# Designing a minibinder for putative membrane protein COG4129

The target is putative membrane protein COG4129 from Peptostreptococcaceae.

Target sequence: SNAPTNIHKIHEVQKKLQEEVSIVLIDIADIIVNPKKENGYSRDLYTLNSLIDSSISETYDNINNTLLSDTRFFLEHMDIIKSQRDILENLYSYVSQLNSTPPQAHILSAFIHKIGYTEFEAETGNLLLEELKRLMISMKNQPLPVDRTEFENRAILFLCLTELKQFLVNRKHAQML

Starting binder: MTIDELKEAYGPRAVRLLFRKAKRDLPDEIPGVAEADDWDDLSEDDQERVLEEMFERLDVIES

Predicted starting complex, target first:
Amino acid sequence: SNAPTNIHKIHEVQKKLQEEVSIVLIDIADIIVNPKKENGYSRDLYTLNSLIDSSISETYDNINNTLLSDTRFFLEHMDIIKSQRDILENLYSYVSQLNSTPPQAHILSAFIHKIGYTEFEAETGNLLLEELKRLMISMKNQPLPVDRTEFENRAILFLCLTELKQFLVNRKHAQML
Amino acid sequence: MTIDELKEAYGPRAVRLLFRKAKRDLPDEIPGVAEADDWDDLSEDDQERVLEEMFERLDVIES
């Protein structure tokens, strides 16, 4: 059996996929604070989707030459990656609706940058989830919005925080595999 | 500060991501940078410019 060689290749693909997810996430953080600047989001999302598709196709092409347990492990991780990709698309859609760049948007962008660049370990994941919880509480405790635009932007930012919570939960789950 | 010192301080993954984003942020007038896949593909002058851009992005991470 060549199980160690196949699992090594699987781990390398998983590492590359996680890095592509992080790059798209960082693109979204850049958009929040520089919405009119040319950004690589579309190109990087296309790269991520292409890698997802080719990795799955290659796995099925090699199914008879791969241990069943390794195939299950890879496909479970791919489900998490697809969920994260869907979260990235939701985040992009929300941040594209922001009408301005209030201080809370800068805070969100900085937090997303932190998530994107941080090596993800169990303790780090818990610390990021605690920081997210504090940001959500802080958002709820702000004074009432003064107009419709402020109300809408605040709602958008809160929806982004809920998406990031799921993103972090998914990344933590991937580590448990 | 050198690339190796950055890798030791922030980890090799963070540095790879910083490098990729720094490349994207530099002007198109530096075509060797746009075509480089890795740090080692860059000339010494291009390395210096990319490193400066990487430091600027580090302020975002540490703020």

Nothing here was measured: every structure and every effect on binding is a model's prediction.

## Trial 1

Q: The binder's Asp25 only grazes the target's Lys37. What would you expect valine in place of Asp25 to do to binding?

A: It is predicted to weaken it, so the starting design remains the baseline. The model cannot place the variant reliably, and so slight a contact does not explain the loss.

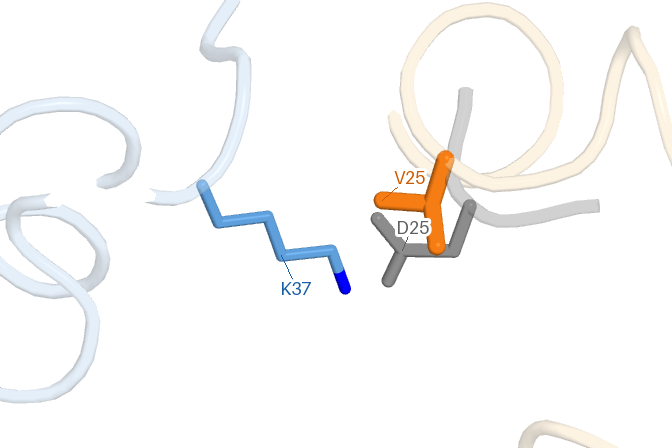
Valine in place of Asp25 near the target's Lys37, overlaid on the earlier pose, with the old side chain gray, the new orange and target residues blue. Dashes in these pictures mark polar contacts in a single prediction; the text follows the consensus of the predictions, so the two can differ.

## Trial 2

Q: The binder's Lys21 forms salt bridges with the target's Asp27 and Asp30 and rests against Ile23 and Ile26. Suppose leucine were introduced in place of Lys21. What would happen?

A: Binding would be expected to weaken, and the baseline stands. The pose is uncertain, but leucine presumably leaves both aspartates without a positive partner.

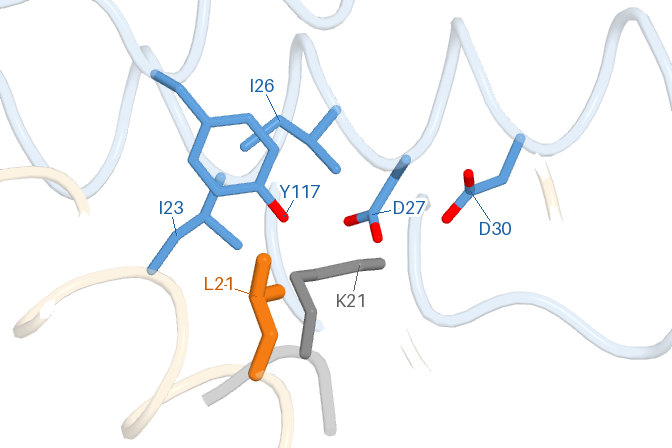
Leucine in place of Lys21, with the target's Ile23, Ile26, Asp27 and Asp30.

## Trial 3

Q: This variant has glutamate in place of Arg13, phenylalanine in place of Leu18, aspartate in place of Arg24 and serine in place of Asp25. On the target, Arg13 hydrogen-bonds to Ser22 and the backbone of Gly116 and Thr118, Leu18 touches Tyr117, Arg24 pairs with Asp44, and Asp25 skims Lys37. Does it retain, exceed or fall short of the baseline's binding?

A: It is predicted to fall far short and is dropped. No dependable pose emerges, though two new acids may be repelled by this acidic surface.

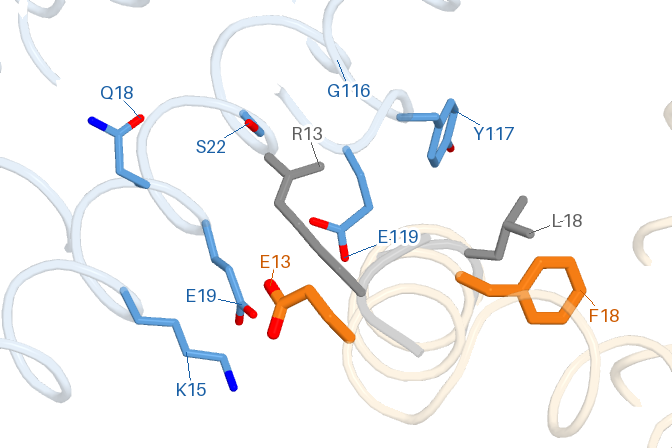
Glutamate in place of Arg13 and phenylalanine in place of Leu18, overlaid on the earlier pose near the target's Glu19, Tyr117 and Glu119.

## Trial 4

Q: The binder's Leu17 lies against the target's Ile23 and Tyr117. Should I expect phenylalanine in place of Leu17 to leave binding intact or change it?

A: Expect a change for the worse, so leucine stays. The variant's placement is unclear; the ring may be too bulky for this space.

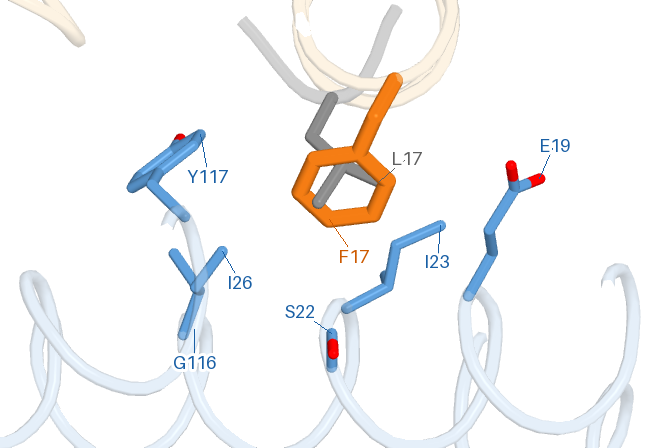
Phenylalanine in place of Leu17, with the target's Ile23 and Tyr117.

## Trial 5

Q: Consider phenylalanine in place of Ala14, isoleucine in place of Leu18, glutamine in place of Lys21 and tyrosine in place of Arg24. The first two originals border the target's Tyr117, and the others pair with its aspartates. What is the consequence for binding?

A: Greatly reduced predicted binding; the baseline holds. The complex is too uncertain to read, but losing the salt bridges to the target's Asp27, Asp30 and Asp44 is a plausible cause.

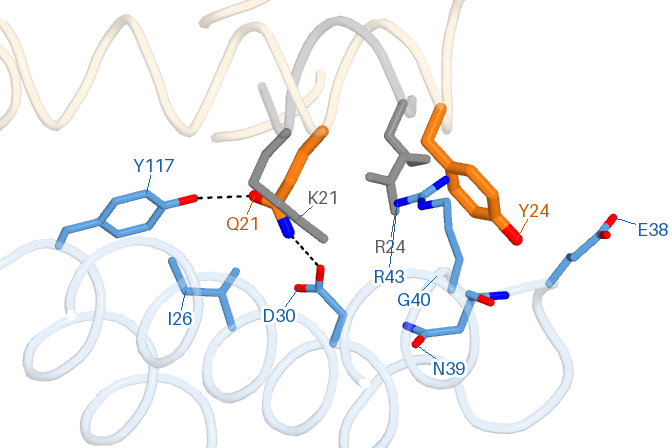
Glutamine in place of Lys21 and tyrosine in place of Arg24, near the target's Ile26, Asp30 and Arg43.

## Trial 6

Q: Besides making its hydrogen bonds, the binder's Arg13 touches the target's Glu119 and sits near the positive Arg171. In short, what is the expected effect of tyrosine in place of Arg13?

A: It is expected to enhance binding greatly, and this becomes the baseline. The ring settles against the target's Tyr117, Thr118 and Glu119, while the binder's Arg20 gains a salt bridge to the target's Glu19. Broad packing and relief from charge repulsion probably outweigh the lost hydrogen bonds.

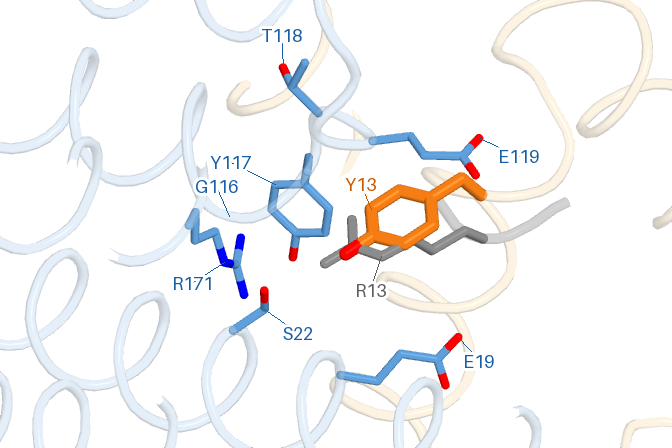
Tyrosine in place of Arg13, with the target's Tyr117, Thr118, Glu119 and Arg171.

## Trial 7

Q: What would you expect from glycine in place of Arg16, glutamate in place of Leu18, lysine in place of Arg20 and glycine in place of Arg57? On the target, Arg16 pairs with Glu19, Leu18 touches Tyr117, Arg20 bridges Glu19 and Glu20, and Arg57 now has no lasting partner.

A: Binding is predicted to weaken, so none is kept. The binder's Lys20 preserves both salt bridges and Glu18 hydrogen-bonds to the target's Tyr117, but Gly16 loses contact. That loss may contribute, as may glycine's tendency to loosen helices.

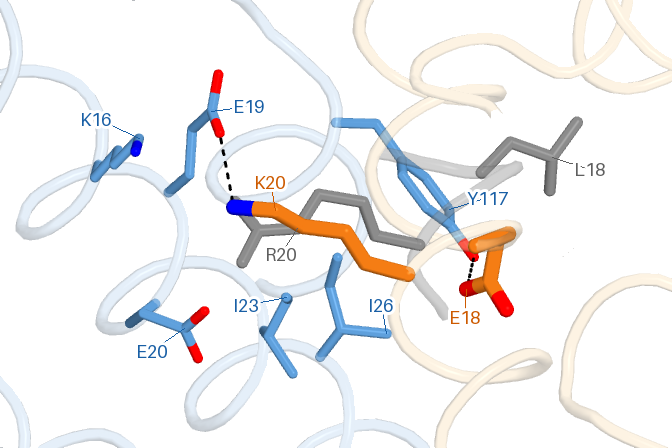
Lysine in place of Arg20 and glutamate in place of Leu18, with the target's Glu19, Glu20 and Tyr117.

## Trial 8

Q: Suppose the binder had tyrosine in place of Ala14, glycine in place of Leu17, leucine in place of Arg24 and glutamate in place of Arg57. On the target, Ala14 brushes Tyr117, Leu17 meets Glu19, Ile23 and Tyr117, Arg24 bridges Glu20 and Asp44, and Arg57 holds nothing steadily. What would happen?

A: Modelled binding would weaken sharply; the baseline stays. No trustworthy structure results, but removing both central packing and two salt bridges is likely costly.

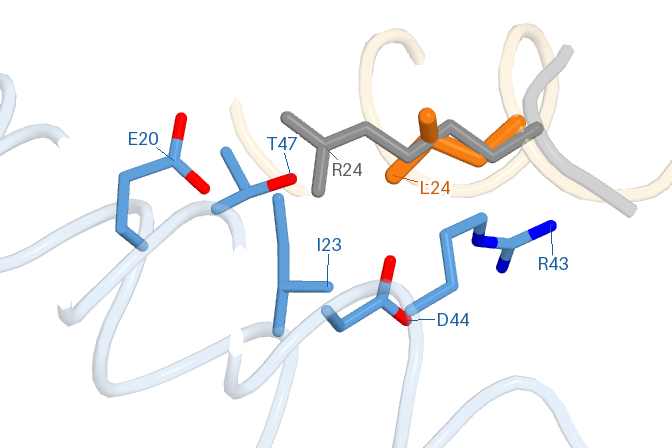
Leucine in place of Arg24, with the target's Glu20, Arg43 and Asp44.

## Trial 9

Q: Take glutamate in place of Tyr13, leucine in place of Ala14, glutamine in place of Arg24 and glutamate in place of Asp37. On the target, Tyr13 covers Tyr117 through Glu119, Ala14 skims Tyr117, Arg24 bridges Glu20 and Asp44, and the loop residue Asp37 pairs with Lys16. Does this match, exceed or fall short of the baseline?

A: Its predicted binding falls far short, and it is discarded. Glu13 pairs with the target's Lys15 but sits near the like-charged Glu119. Gln24 only hydrogen-bonds to the target's Asp44, and Glu37 loses its partner. Lost ring packing and salt bridges probably share the blame.

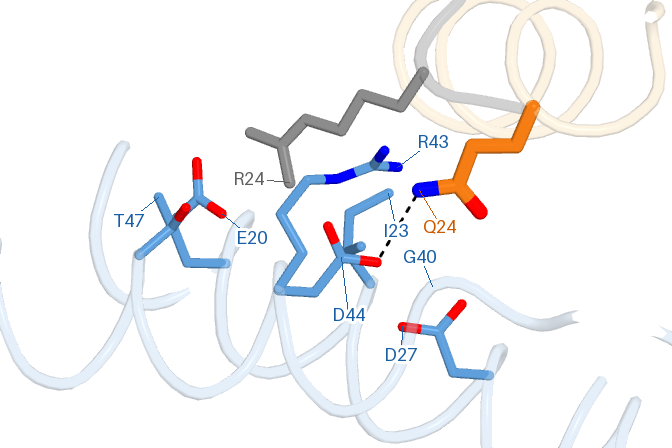
Glutamine in place of Arg24, with the target's Glu20, Arg43 and Asp44.

## Trial 10

Q: Next come valine in place of Leu17, alanine in place of Leu18, arginine in place of Lys21 and leucine in place of Ile61. The three hydrophobic originals touch the target's Tyr117, while Lys21 bridges its Asp27 and Asp30. Should I expect binding to change?

A: Expect a change for the better, and all four enter the baseline. Arg21 keeps both salt bridges, touches the target's Ile23 and hydrogen-bonds to its Tyr117. Leu61 reaches the target's His113 as well as Tyr117. Val17 gives up the target's Ile23, and Ala18 makes little contact. The smaller residues may let the surfaces fit more closely, but no replacement can be credited alone.

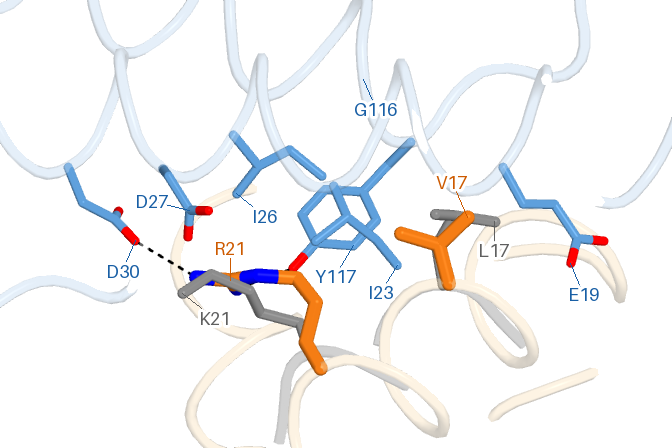
Arginine in place of Lys21 and valine in place of Leu17, with the target's Ile23, Asp27, Asp30 and Tyr117.

## Trial 11

Q: Asp4, in the binder's first helix, makes no sustained target contact. How would you summarise the effect of glutamate in place of Asp4?

A: Essentially unaltered predicted binding, and the baseline keeps aspartate. Glutamate has the same charge and also stays clear of the target, which likely explains the result.

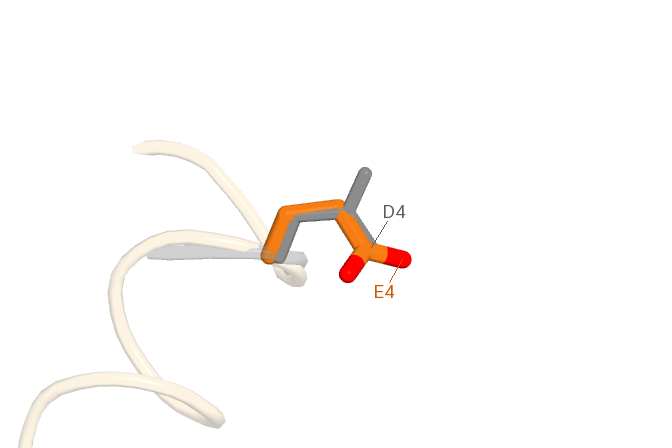
Glutamate in place of Asp4, with no target residue close enough to draw.

## Trial 12

Q: The binder's Tyr13 now hydrogen-bonds to the target's Ser22 and Gln18 backbone, and lies against Glu19 and Tyr117 through Glu119. Briefly, what is the expected effect of arginine in place of Tyr13?

A: It is expected to diminish binding, so tyrosine stays. Arginine regains its earlier hydrogen bonds but loses the packing on the target's Tyr117 and again approaches Arg171. The site appears to prefer an uncharged ring.

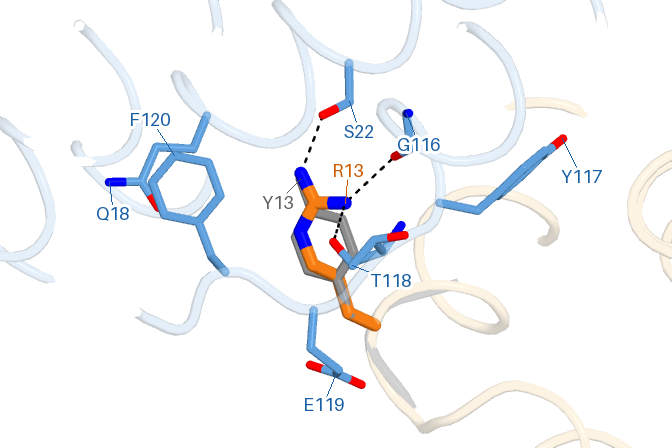
Arginine in place of Tyr13, with the target's Ser22, Gly116, Tyr117 and Glu119.

## Trial 13

Q: Arg57, in the binder's fourth helix, just brushes the target's Tyr117. What would you expect histidine in place of Arg57 to do?

A: Next to nothing is predicted to change, and the baseline stays as it is. Histidine makes equally marginal contact, suggesting that this position contributes little here.

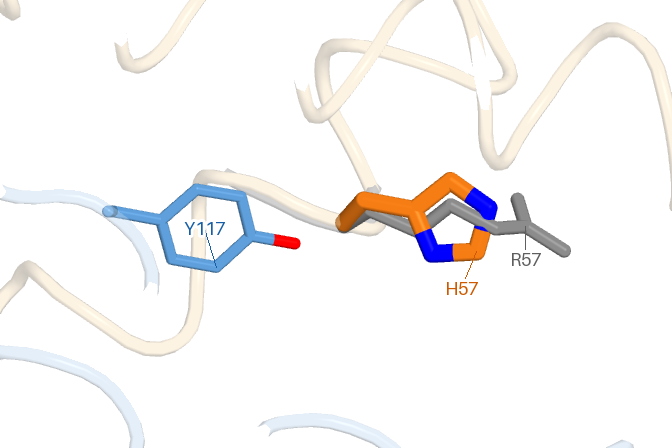
Histidine in place of Arg57, with the target's Tyr117.

## Trial 14

Q: The binder's Leu61 rests on the target's His113 and Tyr117. Suppose methionine were introduced in place of Leu61. What would happen?

A: Binding would be expected to weaken greatly, so leucine remains. Methionine keeps the target's Tyr117 but loses His113. Leucine's shape may span the two rings better, though one lost contact hardly explains so large a drop.

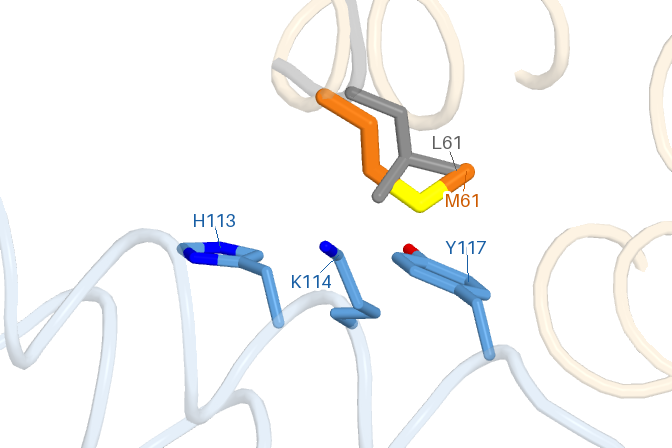
Methionine in place of Leu61, with the target's His113, Lys114 and Tyr117.

## Trial 15

Q: This variant has tryptophan in place of Arg21, asparagine in place of Arg24, asparagine in place of Val60 and valine in place of Leu61. The arginines pair with four target acids, and Val60 and Leu61 touch the target's His113. Does it retain, exceed or fall short of the baseline's binding?

A: It is predicted to fall far short and is set aside. All four salt bridges vanish, although Trp21 hydrogen-bonds to the target's Asp30. Asn60 shifts to the target's His106, and Val61 loses contact. Both charge pairing and packing seem to suffer.

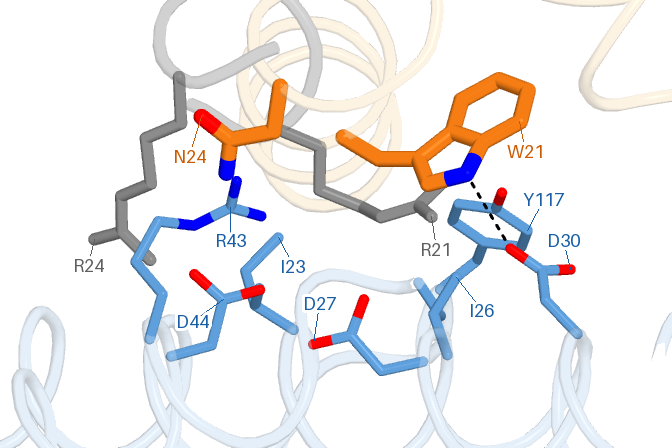
Tryptophan in place of Arg21 and asparagine in place of Arg24, with the target's Asp27, Asp30 and Asp44.

## Trial 16

Q: The binder's Arg16 pairs with the target's Glu19 but lies near its positive Lys15. Should I expect phenylalanine in place of Arg16 to leave binding intact?

A: Expect a large change for the worse; arginine stays. The ring touches the target's Glu19 without a salt bridge, and the binder's Tyr13, Val17 and Arg20 each lose a contact. The charge pair apparently matters more than the nearby repulsion.

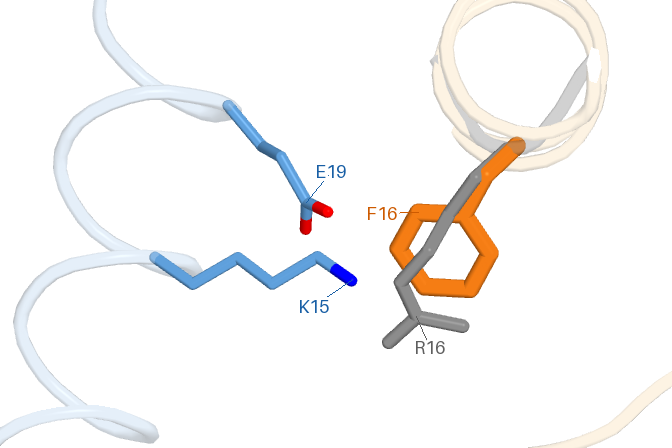
Phenylalanine in place of Arg16, with the target's Lys15 and Glu19.

## Trial 17

Q: Consider phenylalanine in place of Arg16, isoleucine in place of Val17, glutamine in place of Arg21 and tryptophan in place of Arg24. All three arginines pair with target acids, and Val17 touches the target's Glu19 and Tyr117. What is the consequence?

A: Greatly reduced predicted binding, leaving the baseline in place. Ile17 adds contact with the target's Ile23, and Trp24 lies along its Asn39, Gly40 and Arg43. This packing seemingly cannot make up for the lost salt bridges, though Phe16 alone already brings a large predicted loss.

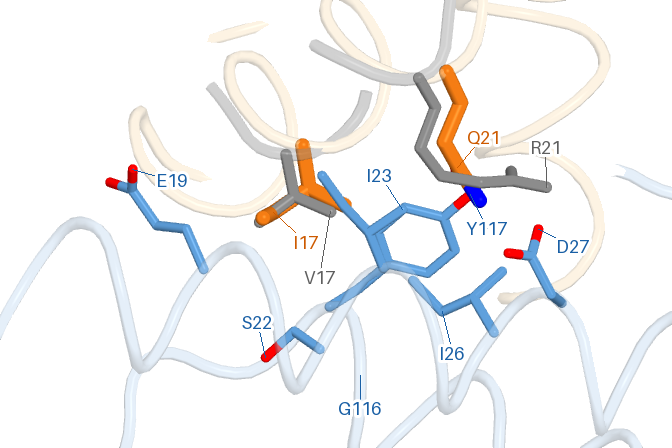
Glutamine in place of Arg21 and isoleucine in place of Val17, with the target's Ile23, Asp27 and Tyr117.

## Trial 18

Q: What is the expected effect of glutamine in place of Arg16, methionine in place of Arg24, glutamate in place of Asp25 and alanine in place of Val60? On the target, Arg16 pairs with Glu19, Arg24 with Glu20 and Asp44, and Asp25 with Arg43, while Val60 touches His113.

A: They are expected to diminish binding greatly, and none is adopted. Gln16 and Met24 still touch the target but form no salt bridges, while Glu25 and Ala60 lose contact. The losses probably add up.

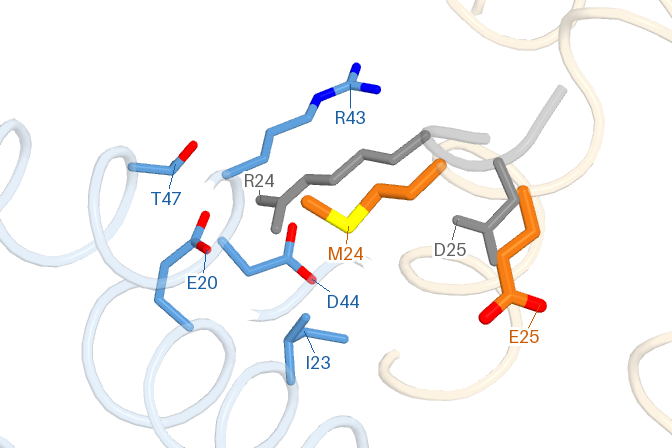
Methionine in place of Arg24 and glutamate in place of Asp25, with the target's Glu20, Arg43 and Asp44.

## What the target wants

The best design comes from trial 10 and carries Tyr13, Val17, Ala18, Arg21 and Leu61. Its interface is confidently modelled, and its predicted binding is far better than the starting design's.

Final binder: MTIDELKEAYGPYAVRVAFRRAKRDLPDEIPGVAEADDWDDLSEDDQERVLEEMFERLDVLES

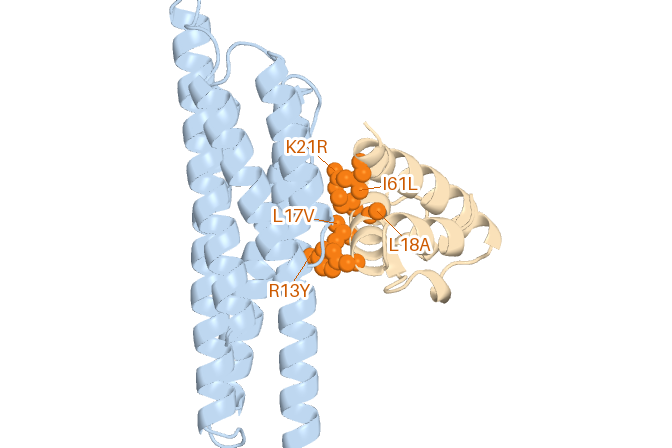
The final complex, with the target pale blue, the binder pale orange and side chains that differ from the start as orange spheres.

The predictions favor a row of positive side chains on the binder's second helix, facing the target's acids: Arg16 to Glu19, Arg20 to Glu19 and Glu20, Arg21 to Asp27 and Asp30, and Arg24 to Glu20 and Asp44. The binder's Asp25 complements the target's Arg43. Positions 16 and 21 are supported by single replacements, while the evidence for 20 and 24 comes from contacts and combined changes.

They also favor close packing around the target's Tyr117 and His113. This comes from tyrosine at binder position 13, compact residues at 14 and 17, and Leu58, Val60 and Leu61 on the fourth helix. Binder positions 4 and 57 tolerate the replacements tried singly.

On these predictions, avoid trading salt bridges for hydrophobic bulk, and avoid a charged residue at binder position 13, phenylalanine at 17, valine at 25 and methionine at 61.